# Nanobody variants against a C2H2-type domain-containing protein

The surface that this nanobody covers on its target, a C2H2-type domain-containing protein, is largely helical, with adjoining strands and loops. It combines exposed nonpolar side chains with charged and polar groups. All structures and binding changes described here come from computer predictions of the interface, and none has been measured.

Target sequence: MPWDCGIDGCGETFDDVEPAIIHQATEHERRECKVCGTIVPDGYLSIRHVFTEHSRAEYVRAYSASSEDVREREDLLEEIGSVANMEQIATELKR

Starting nanobody: DVQLVESGGGLVQPGGSLRLSCAASGFTFSSYTLGWFRQAPGKEREFIGAIDDIPVLAFYAVSEWGRFTISRDNSKNTLYLQMNSLRPEDTAVYYCAATTEWFLVKPSSYDYWGQGTLVTVSS

The predicted pose of the binder on its target:
């Protein structure tokens, strides 16, 4: 299934998840995490940082998120985490 | 075995500068995100910033931006922390740490730790 970049109305699509994450990290501006103030790449890596480093309650409070938003983000993280080759992403970013 | 050893700590006057080093061994240095933390007396260990071999992935706690700069020299397997405009509240034990994951800021998220180097900022 194609992967869509949803950052700021971008809409670019990718056949695999790794190119989509690389695109997000290199073609879009970084975002400040609203919980801790750390500047991270937008998109998947931002979501991963927030949910890895902060609680659901912290996310809800800082982002004014619904419980559905939390579930969607957690489902996305599980899906991408099961298929994404982070070592491949790192290799491509070093080029 | 993975080892991280901090050095360069000492006594410095307010407004001064200090450069800390972290020598790494026992792993492929370029494969790790390397970060600096500090722990003041009676406080929890706090994130300062981290840097990866991938320039797009370097990141900092925004509150320390402008005074502190992290760099790494892969040829020497060494991580550096340049601290400028030091204040008494910067007095702490400074730790370097390593992880294989990106954008982690909690101490519990880092796999390997140095023993620390003490920085005292005082008249």
């Amino acid at each position: 299934m194609p992967w869509d970049c949803g950052i700021d109305g971008c809409g670019e699509t990718f056949d695999d998840v790794e190119p989509a994450i690389i695109h997000q990290a290199t073609e879009h501006e970084r975002r400040e995490c609203k919980v801790c103030g750390t500047i991270v790449p937008d998109g998947y890596l931002s979501i991963r940082h927030v949910f890895t480093e902060h609680s659901r309650a912290e996310y809800v409070r800082a982002y004014s998120a619904s419980s559905e938003d939390v579930r969607e983000r957690e489902d996305l993280l599980e899906e991408i985490g099961s298929v994404a080759n982070m070592e491949q992403i790192a290799t491509e970013l070093k080029r | 075995d993975v080892q991280l050893v901090e050095s360069g700590g000492g006594l410095v006057q307010p407004g001064g500068s200090l450069r800390l080093s972290c020598a790494a061994s026992g792993f492929t240095f370029s494969s790790y995100t390397l970060g600096w933390f500090r722990q003041a007396p009676g406080k929890e260990r706090e994130f300062i910033g981290a840097i990866d071999d991938i320039p797009v992935l370097a990141f900092y706690a925004v509150s320390e931006w402008g005074r502190f700069t992290i760099s790494r020299d892969n040829s020497k397997n060494t991580l550096y922390l340049q601290m400028n405009s030091l204040r008494p509240e910067d007095t702490a034990v400074y730790y370097c740490a390593a992880t294989t994951e990106w954008f982690l800021v909690k101490p519990s998220s880092y796999d390997y730790w140095g023993q620390g180097t003490l920085v005292t900022v005082s008249s």

Residues are numbered sequentially along each chain, not by an antibody scheme. In the starting model, the nanobody's CDR2 loop meets target Arg30, Thr38, Ala90, Leu93 and Lys94, while CDR3 spans a region that includes target Val40, Leu45, His49, Glu53 and Met86. Each design adds one mutation to the current lead, which is initially the starting nanobody, and is compared with it.

## Ser109→Glu

Ser109, in the binder's CDR3, forms a hydrogen bond with target Glu53. Replacing it with glutamate is predicted to impair binding severely, and the starting nanobody remains the lead. The variant has no reliable modelled pose. A likely explanation is that a small hydrogen-bond donor gives way to a longer, negatively charged side chain next to a target carboxylate.

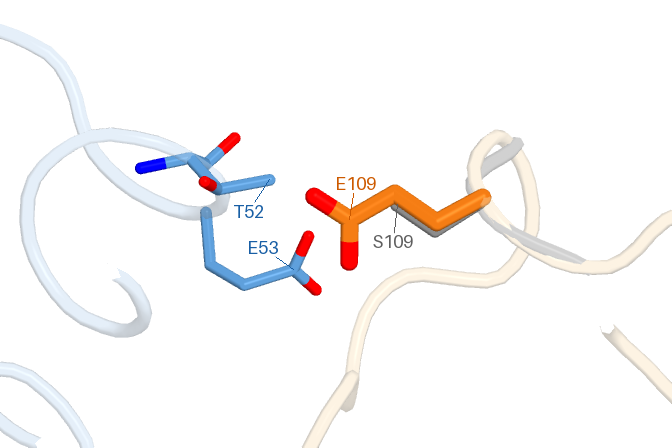
Ser109→Glu overlaid on the lead's pose, with the old side chain in gray, the new one in orange, and target Thr52 and Glu53 in blue. The close-ups each come from a single predicted structure, whose polar contacts are dashed; the text counts only contacts that most of the models share.

## Leu104→Asp

Leu104 of CDR3 rests against target Glu53. Aspartate at this position is strongly disfavored by the calculation and is not kept. The complex cannot be placed with confidence, but the mutation plausibly both removes nonpolar contact and brings like charges together.

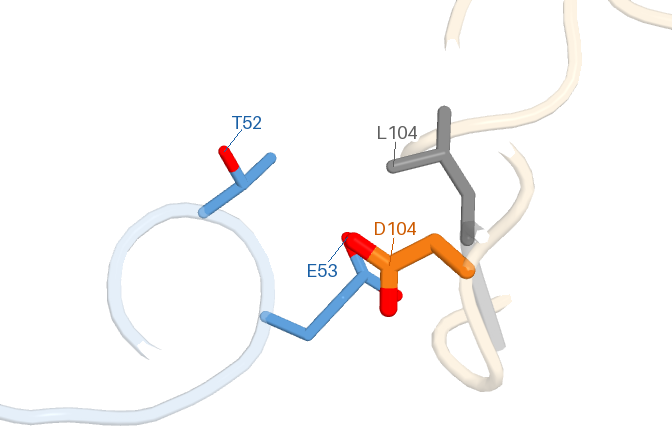
Leu104→Asp overlaid on the lead's pose, with target Thr52 and Glu53.

## Ala58→Glu

In CDR2, Ala58 uses its backbone to form a hydrogen bond with target Arg30. The glutamate design comes out ahead in the prediction and becomes the current lead.

Glu58 keeps that bond and adds no contact of its own. Elsewhere, binder Val56 gains contact with target Ala25, while binder Leu57 and Phe103 lose contact with target Leu93 and Leu45, respectively. These shifts do not clearly explain the gain.

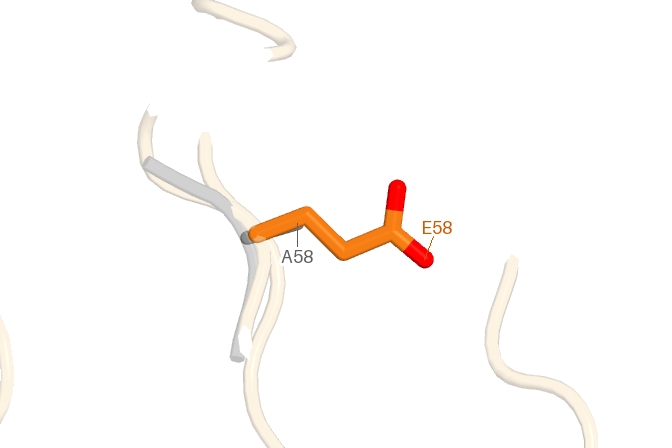
Ala58→Glu, with no target residue near enough to be drawn.

## Phe103→Leu

Phe103 of CDR3 lies against target Val40 and Pro41, and its backbone forms a hydrogen bond with target His49. Leucine is predicted to improve binding and is carried forward alongside Glu58.

Leu103 preserves these interactions and also reaches target Leu45, while binder Val56 gains contact with target Pro41. A branched aliphatic side chain may fit this nonpolar patch more comfortably than a flat, rigid ring.

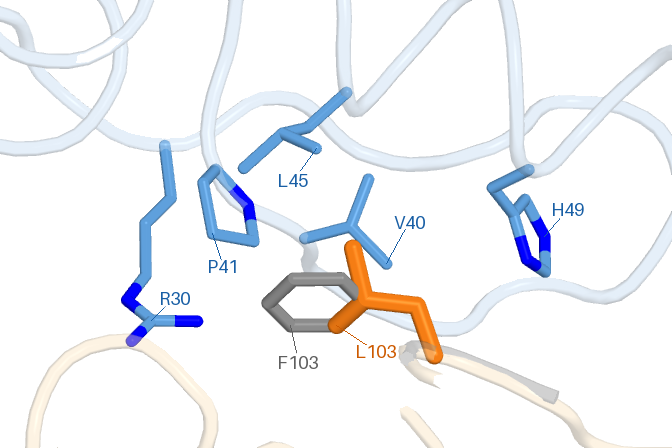
Phe103→Leu among target Arg30, Val40, Pro41, Leu45 and His49.

## Leu104→Met

Methionine replaces binder Leu104, whose partner in the lead is target Glu53. Predicted binding is essentially unchanged, so leucine stays. Met104 touches target Thr52 as well as Glu53, without evident benefit. The position appears to tolerate a flexible nonpolar side chain of about leucine's size.

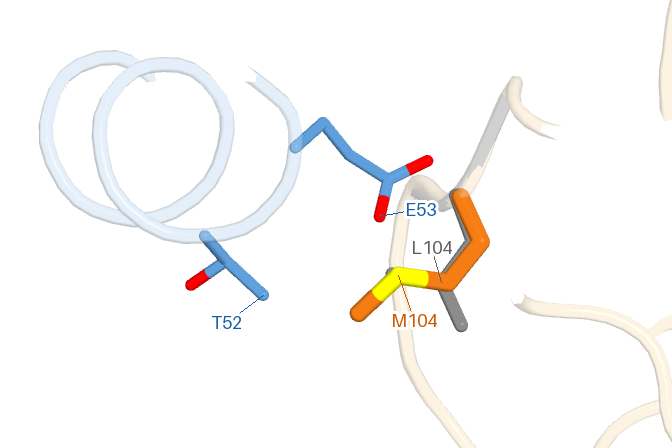
Leu104→Met beside target Thr52 and Glu53.

## Val56→Asp

In the current lead, Val56 of CDR2 contacts target Ala25, Pro41 and Leu93 and makes a backbone hydrogen bond to target Arg30. The aspartate design comes out far behind in the prediction and is set aside. No dependable pose emerges. Placing a carboxylate among nonpolar residues probably costs more in lost hydration than the nearby arginine can repay.

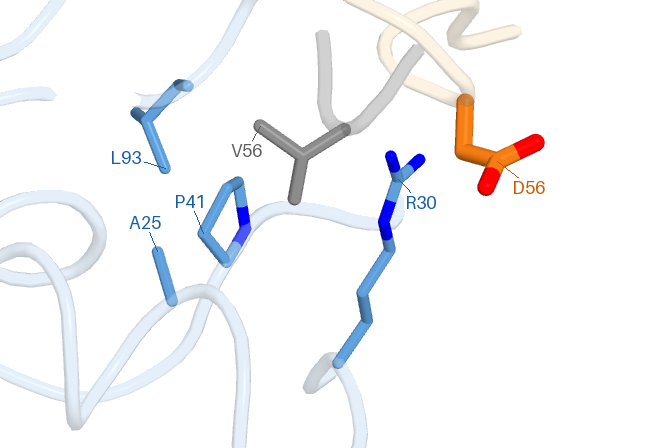
Val56→Asp with target Ala25, Arg30, Pro41 and Leu93.

## Val105→Gln

Val105 of CDR3 sits against target Cys36, Thr38, His49 and Glu53, with a hydrogen bond from its backbone to Glu53. The calculation strongly disfavors glutamine here, and valine is retained. The variant's binding geometry is uncertain, but a longer side chain ending in a polar amide may be a poor match for the space that compact valine fills.

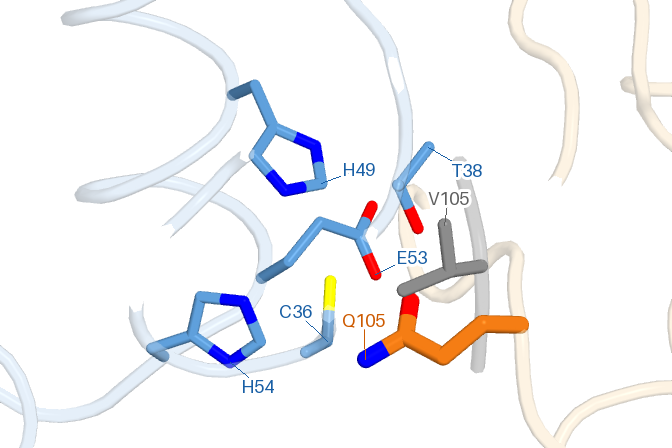
Val105→Gln among target Cys36, Thr38, His49, Glu53 and His54.

## Trp102→Glu

Trp102 of CDR3 covers a helical patch made of target Leu45, Met86, Ile89, Ala90 and Leu93. Mutation to glutamate is predicted to impair binding greatly, leaving the lead unchanged. The model yields no trustworthy arrangement of the two proteins. Glutamate presumably leaves much of this hydrophobic surface uncovered and presents a charge to the rest.

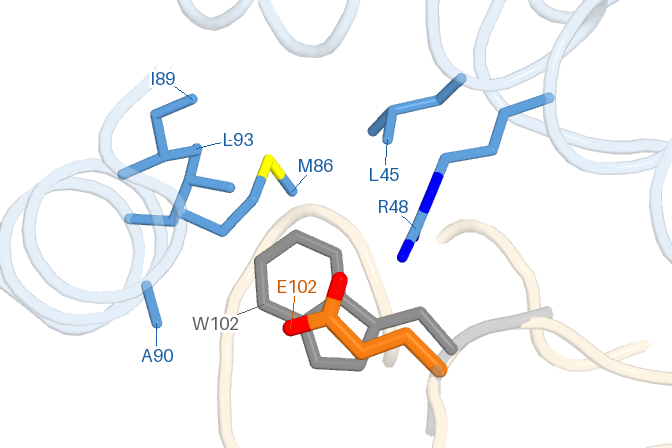
Trp102→Glu overlaid on the lead's pose, with target Leu45, Arg48, Met86, Ile89, Ala90 and Leu93.

## Leu103→Tyr

Binder Leu103 contacts target Val40, Pro41 and Leu45 and bonds through its backbone to target His49. With tyrosine in its place, the design falls far behind in the prediction, and leucine is kept.

Tyr103 retains the backbone bond and the Val40 and Pro41 contacts. It also leans on His49 and forms a hydrogen bond with target Arg30, but no longer reaches Leu45. Binder Val56 loses target Pro41, binder Val62 loses target Gly37, and binder Lys106 loses a hydrogen bond to the backbone of target Glu53. The bulky ring seems to unsettle the wider interface, at a cost that its new hydrogen bond does not offset.

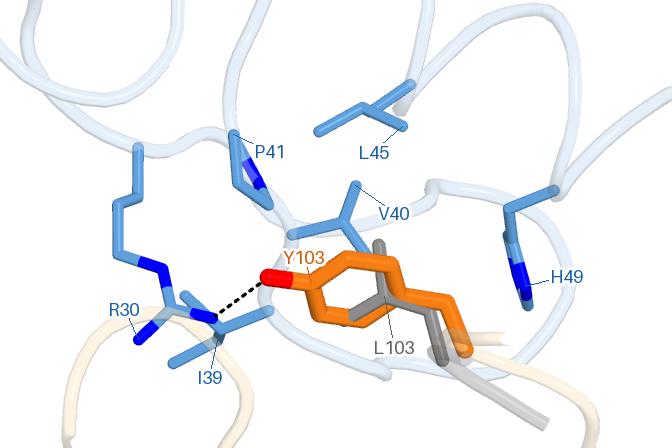
Leu103→Tyr with target Arg30, Ile39, Val40, Pro41, Leu45 and His49.

## Trp102→Leu

This design substitutes leucine for binder Trp102, which spans target Leu45, Met86, Ile89, Ala90 and Leu93. It is heavily disfavored by the calculation, and tryptophan stays. There is no reliable pose to inspect. Since leucine fails as glutamate does, nonpolar character alone appears insufficient, and the breadth of the indole ring probably matters.

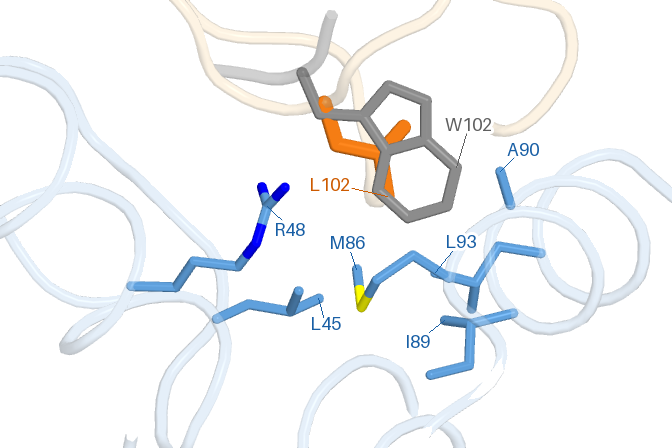
Trp102→Leu facing target Leu45, Arg48, Met86, Ile89, Ala90 and Leu93.

## Glu58→Thr

Glu58 of CDR2 meets the target only through its backbone hydrogen bond to Arg30. Threonine is favored by the calculation, and the current lead now carries Thr58 with Leu103.

Thr58 makes the same bond as alanine and glutamate, so direct contacts do not account for their order. The β-branched side chain might influence the shape of the loop, although this is conjecture.

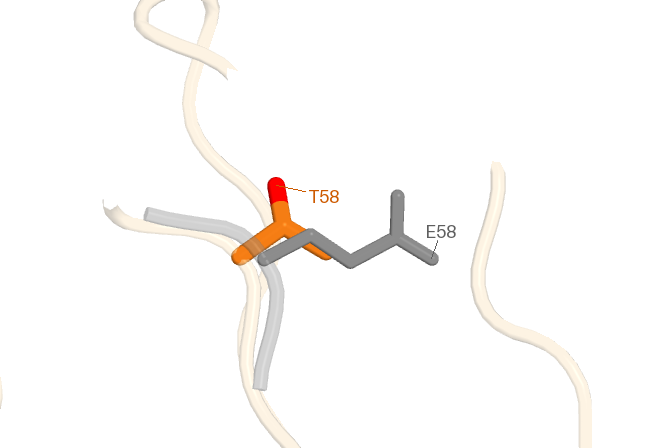
Glu58→Thr, with no target residue close enough to appear.

## Leu104→Phe

Binder Leu104, still resting on target Glu53, is changed to phenylalanine. The prediction puts this design far behind the lead, and it is dropped. Its placement on the target is unresolved. Given that methionine is tolerated, the difficulty may lie in the width and rigidity of the aromatic ring.

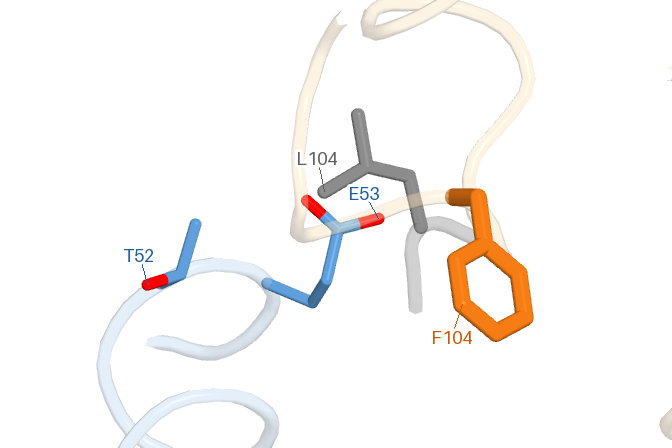
Leu104→Phe overlaid on the lead's pose, next to target Thr52 and Glu53.

## Val105→Thr

Binder Val105 touches target Cys36, Thr38, His49 and Glu53, and threonine exchanges one of its methyl groups for a hydroxyl. The mutation is predicted to impair binding sharply and is not adopted.

Thr105 keeps the backbone bond to Glu53 and adds a side-chain hydrogen bond to it, yet of valine's packing partners only Thr38 remains. Because the two residues are so alike in shape, the result suggests that this site needs nonpolar contact, which also fits the glutamine result.

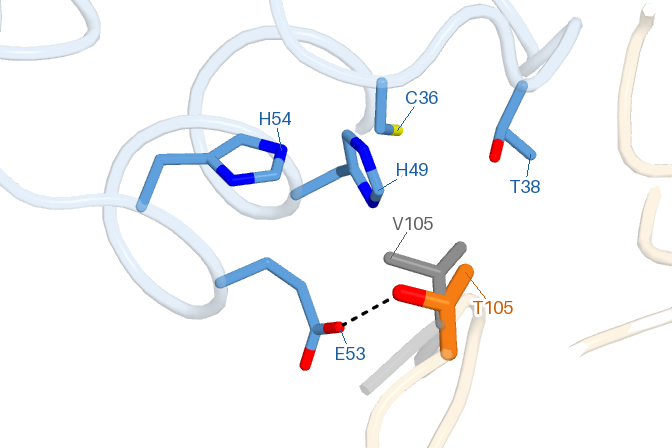
Val105→Thr with target Cys36, Thr38, His49, Glu53 and His54.

## Trp102→Val

In the current lead, binder Trp102 lies across target Leu45, Met86, Ile89 and Ala90. Valine is strongly disfavored by the calculation, so the lead stands. The model does not settle on a credible complex. Valine is smaller even than leucine and is probably unable to bridge the helical surfaces that tryptophan covers.

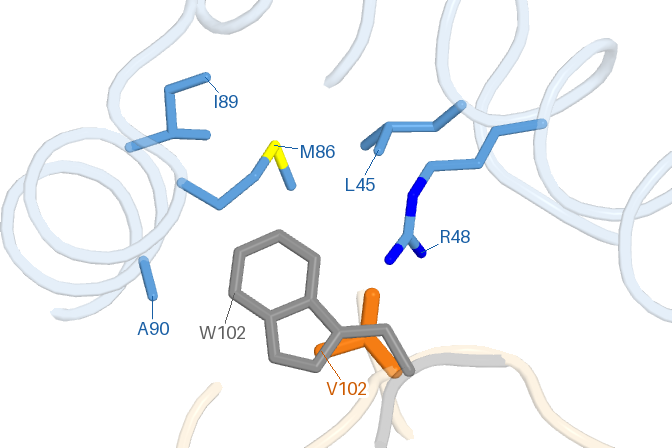
Trp102→Val facing target Leu45, Arg48, Met86, Ile89 and Ala90.

## Val56→Tyr

Binder Val56 now contacts target Leu93 and maintains its backbone bond to target Arg30. Tyrosine is predicted to impair binding and is not carried forward.

Tyr56 keeps both interactions and reaches target Thr26, while binder Leu103 gains contact with target Val40. However, the backbone-to-backbone hydrogen bond between framework Val62 and target Gly37 is lost. Accommodating the ring may shift the nanobody away from that strand, a milder penalty than the one predicted for a charge at position 56.

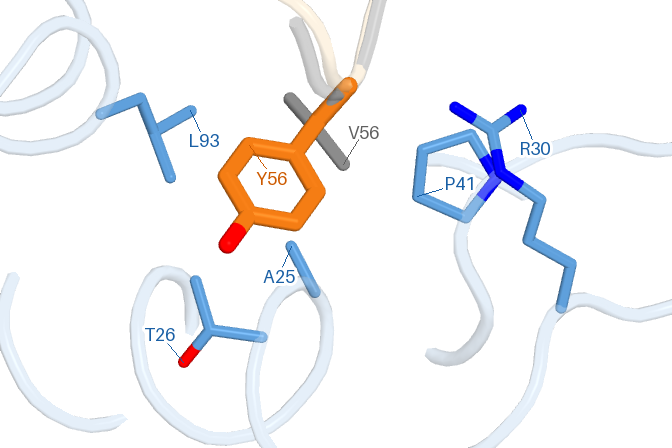
Val56→Tyr with target Ala25, Thr26, Arg30, Pro41 and Leu93.

## Leu103→Ala

Alanine shortens binder Leu103, which in this lead touches target Pro41 and Leu45 and bonds through its backbone to target His49. The design comes out far behind in the prediction, and Leu103 remains. No pose can be assigned with confidence. Alanine could still make the backbone bond, so the loss more likely reflects a side chain too short to reach the nonpolar patch.

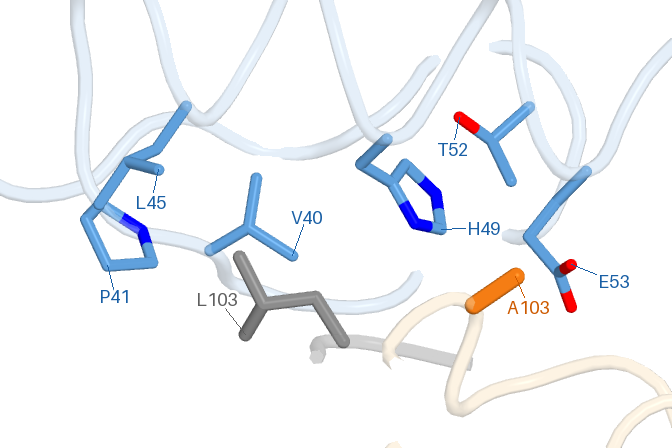
Leu103→Ala overlaid on the lead's pose, with target Val40, Pro41, Leu45, His49, Thr52 and Glu53.

## Leu104→Asn

Asparagine takes the place of binder Leu104 against target Glu53. The calculation disfavors it by a wide margin, and the lead is unchanged. The variant's contacts cannot be modelled reliably. Asparagine is neutral yet fails like aspartate, which suggests that losing leucine's nonpolar surface is damaging even without charge repulsion.

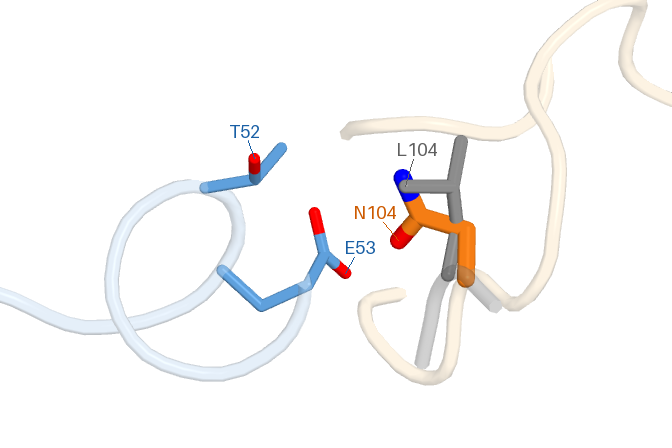
Leu104→Asn overlaid on the lead's pose, beside target Thr52 and Glu53.

## Ala58→Thr with Phe103→Leu

The best design of the series differs from the start by Ala58→Thr and Phe103→Leu. It comes out far ahead of the starting nanobody in the prediction, and its interface is modelled with moderate confidence.

Final nanobody: DVQLVESGGGLVQPGGSLRLSCAASGFTFSSYTLGWFRQAPGKEREFIGAIDDIPVLTFYAVSEWGRFTISRDNSKNTLYLQMNSLRPEDTAVYYCAATTEWLLVKPSSYDYWGQGTLVTVSS

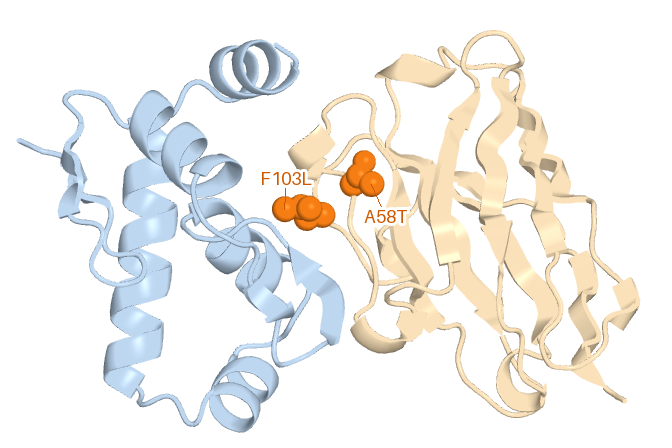
The whole final complex, with the target in pale blue, the binder in pale orange, and the side chains of binder Thr58 and Leu103 as orange spheres.

## What the predictions favor at this surface

The predictions favor a nonpolar run in CDR3, with each side chain sized to its site. Binder position 102 calls for tryptophan over target Leu45, Met86, Ile89 and Ala90, where neither smaller aliphatic residues nor glutamate substitute. Position 103 does best with leucine against target Pro41 and Leu45, ahead of aromatic rings and alanine. Position 104 accepts leucine or methionine, but not phenylalanine, aspartate or asparagine. Position 105 prefers valine to polar residues, even one of matching shape.

Hydrogen bonds surround this run, mostly from the binder's backbone: positions 56 and 58 to target Arg30, 62 to Gly37, 103 to His49, and 105 and 106 to Glu53. Binder Ser109 adds a side-chain bond to target Glu53. In CDR2, the calculation prefers compact, nonpolar valine at 56 and, for reasons the contacts leave open, threonine at 58.

The predictions argue against acidic side chains beside target Glu53 or on the nonpolar patches. They also argue against trading a close nonpolar fit for an extra side-chain hydrogen bond, as binder Tyr103 and Thr105 appear to do.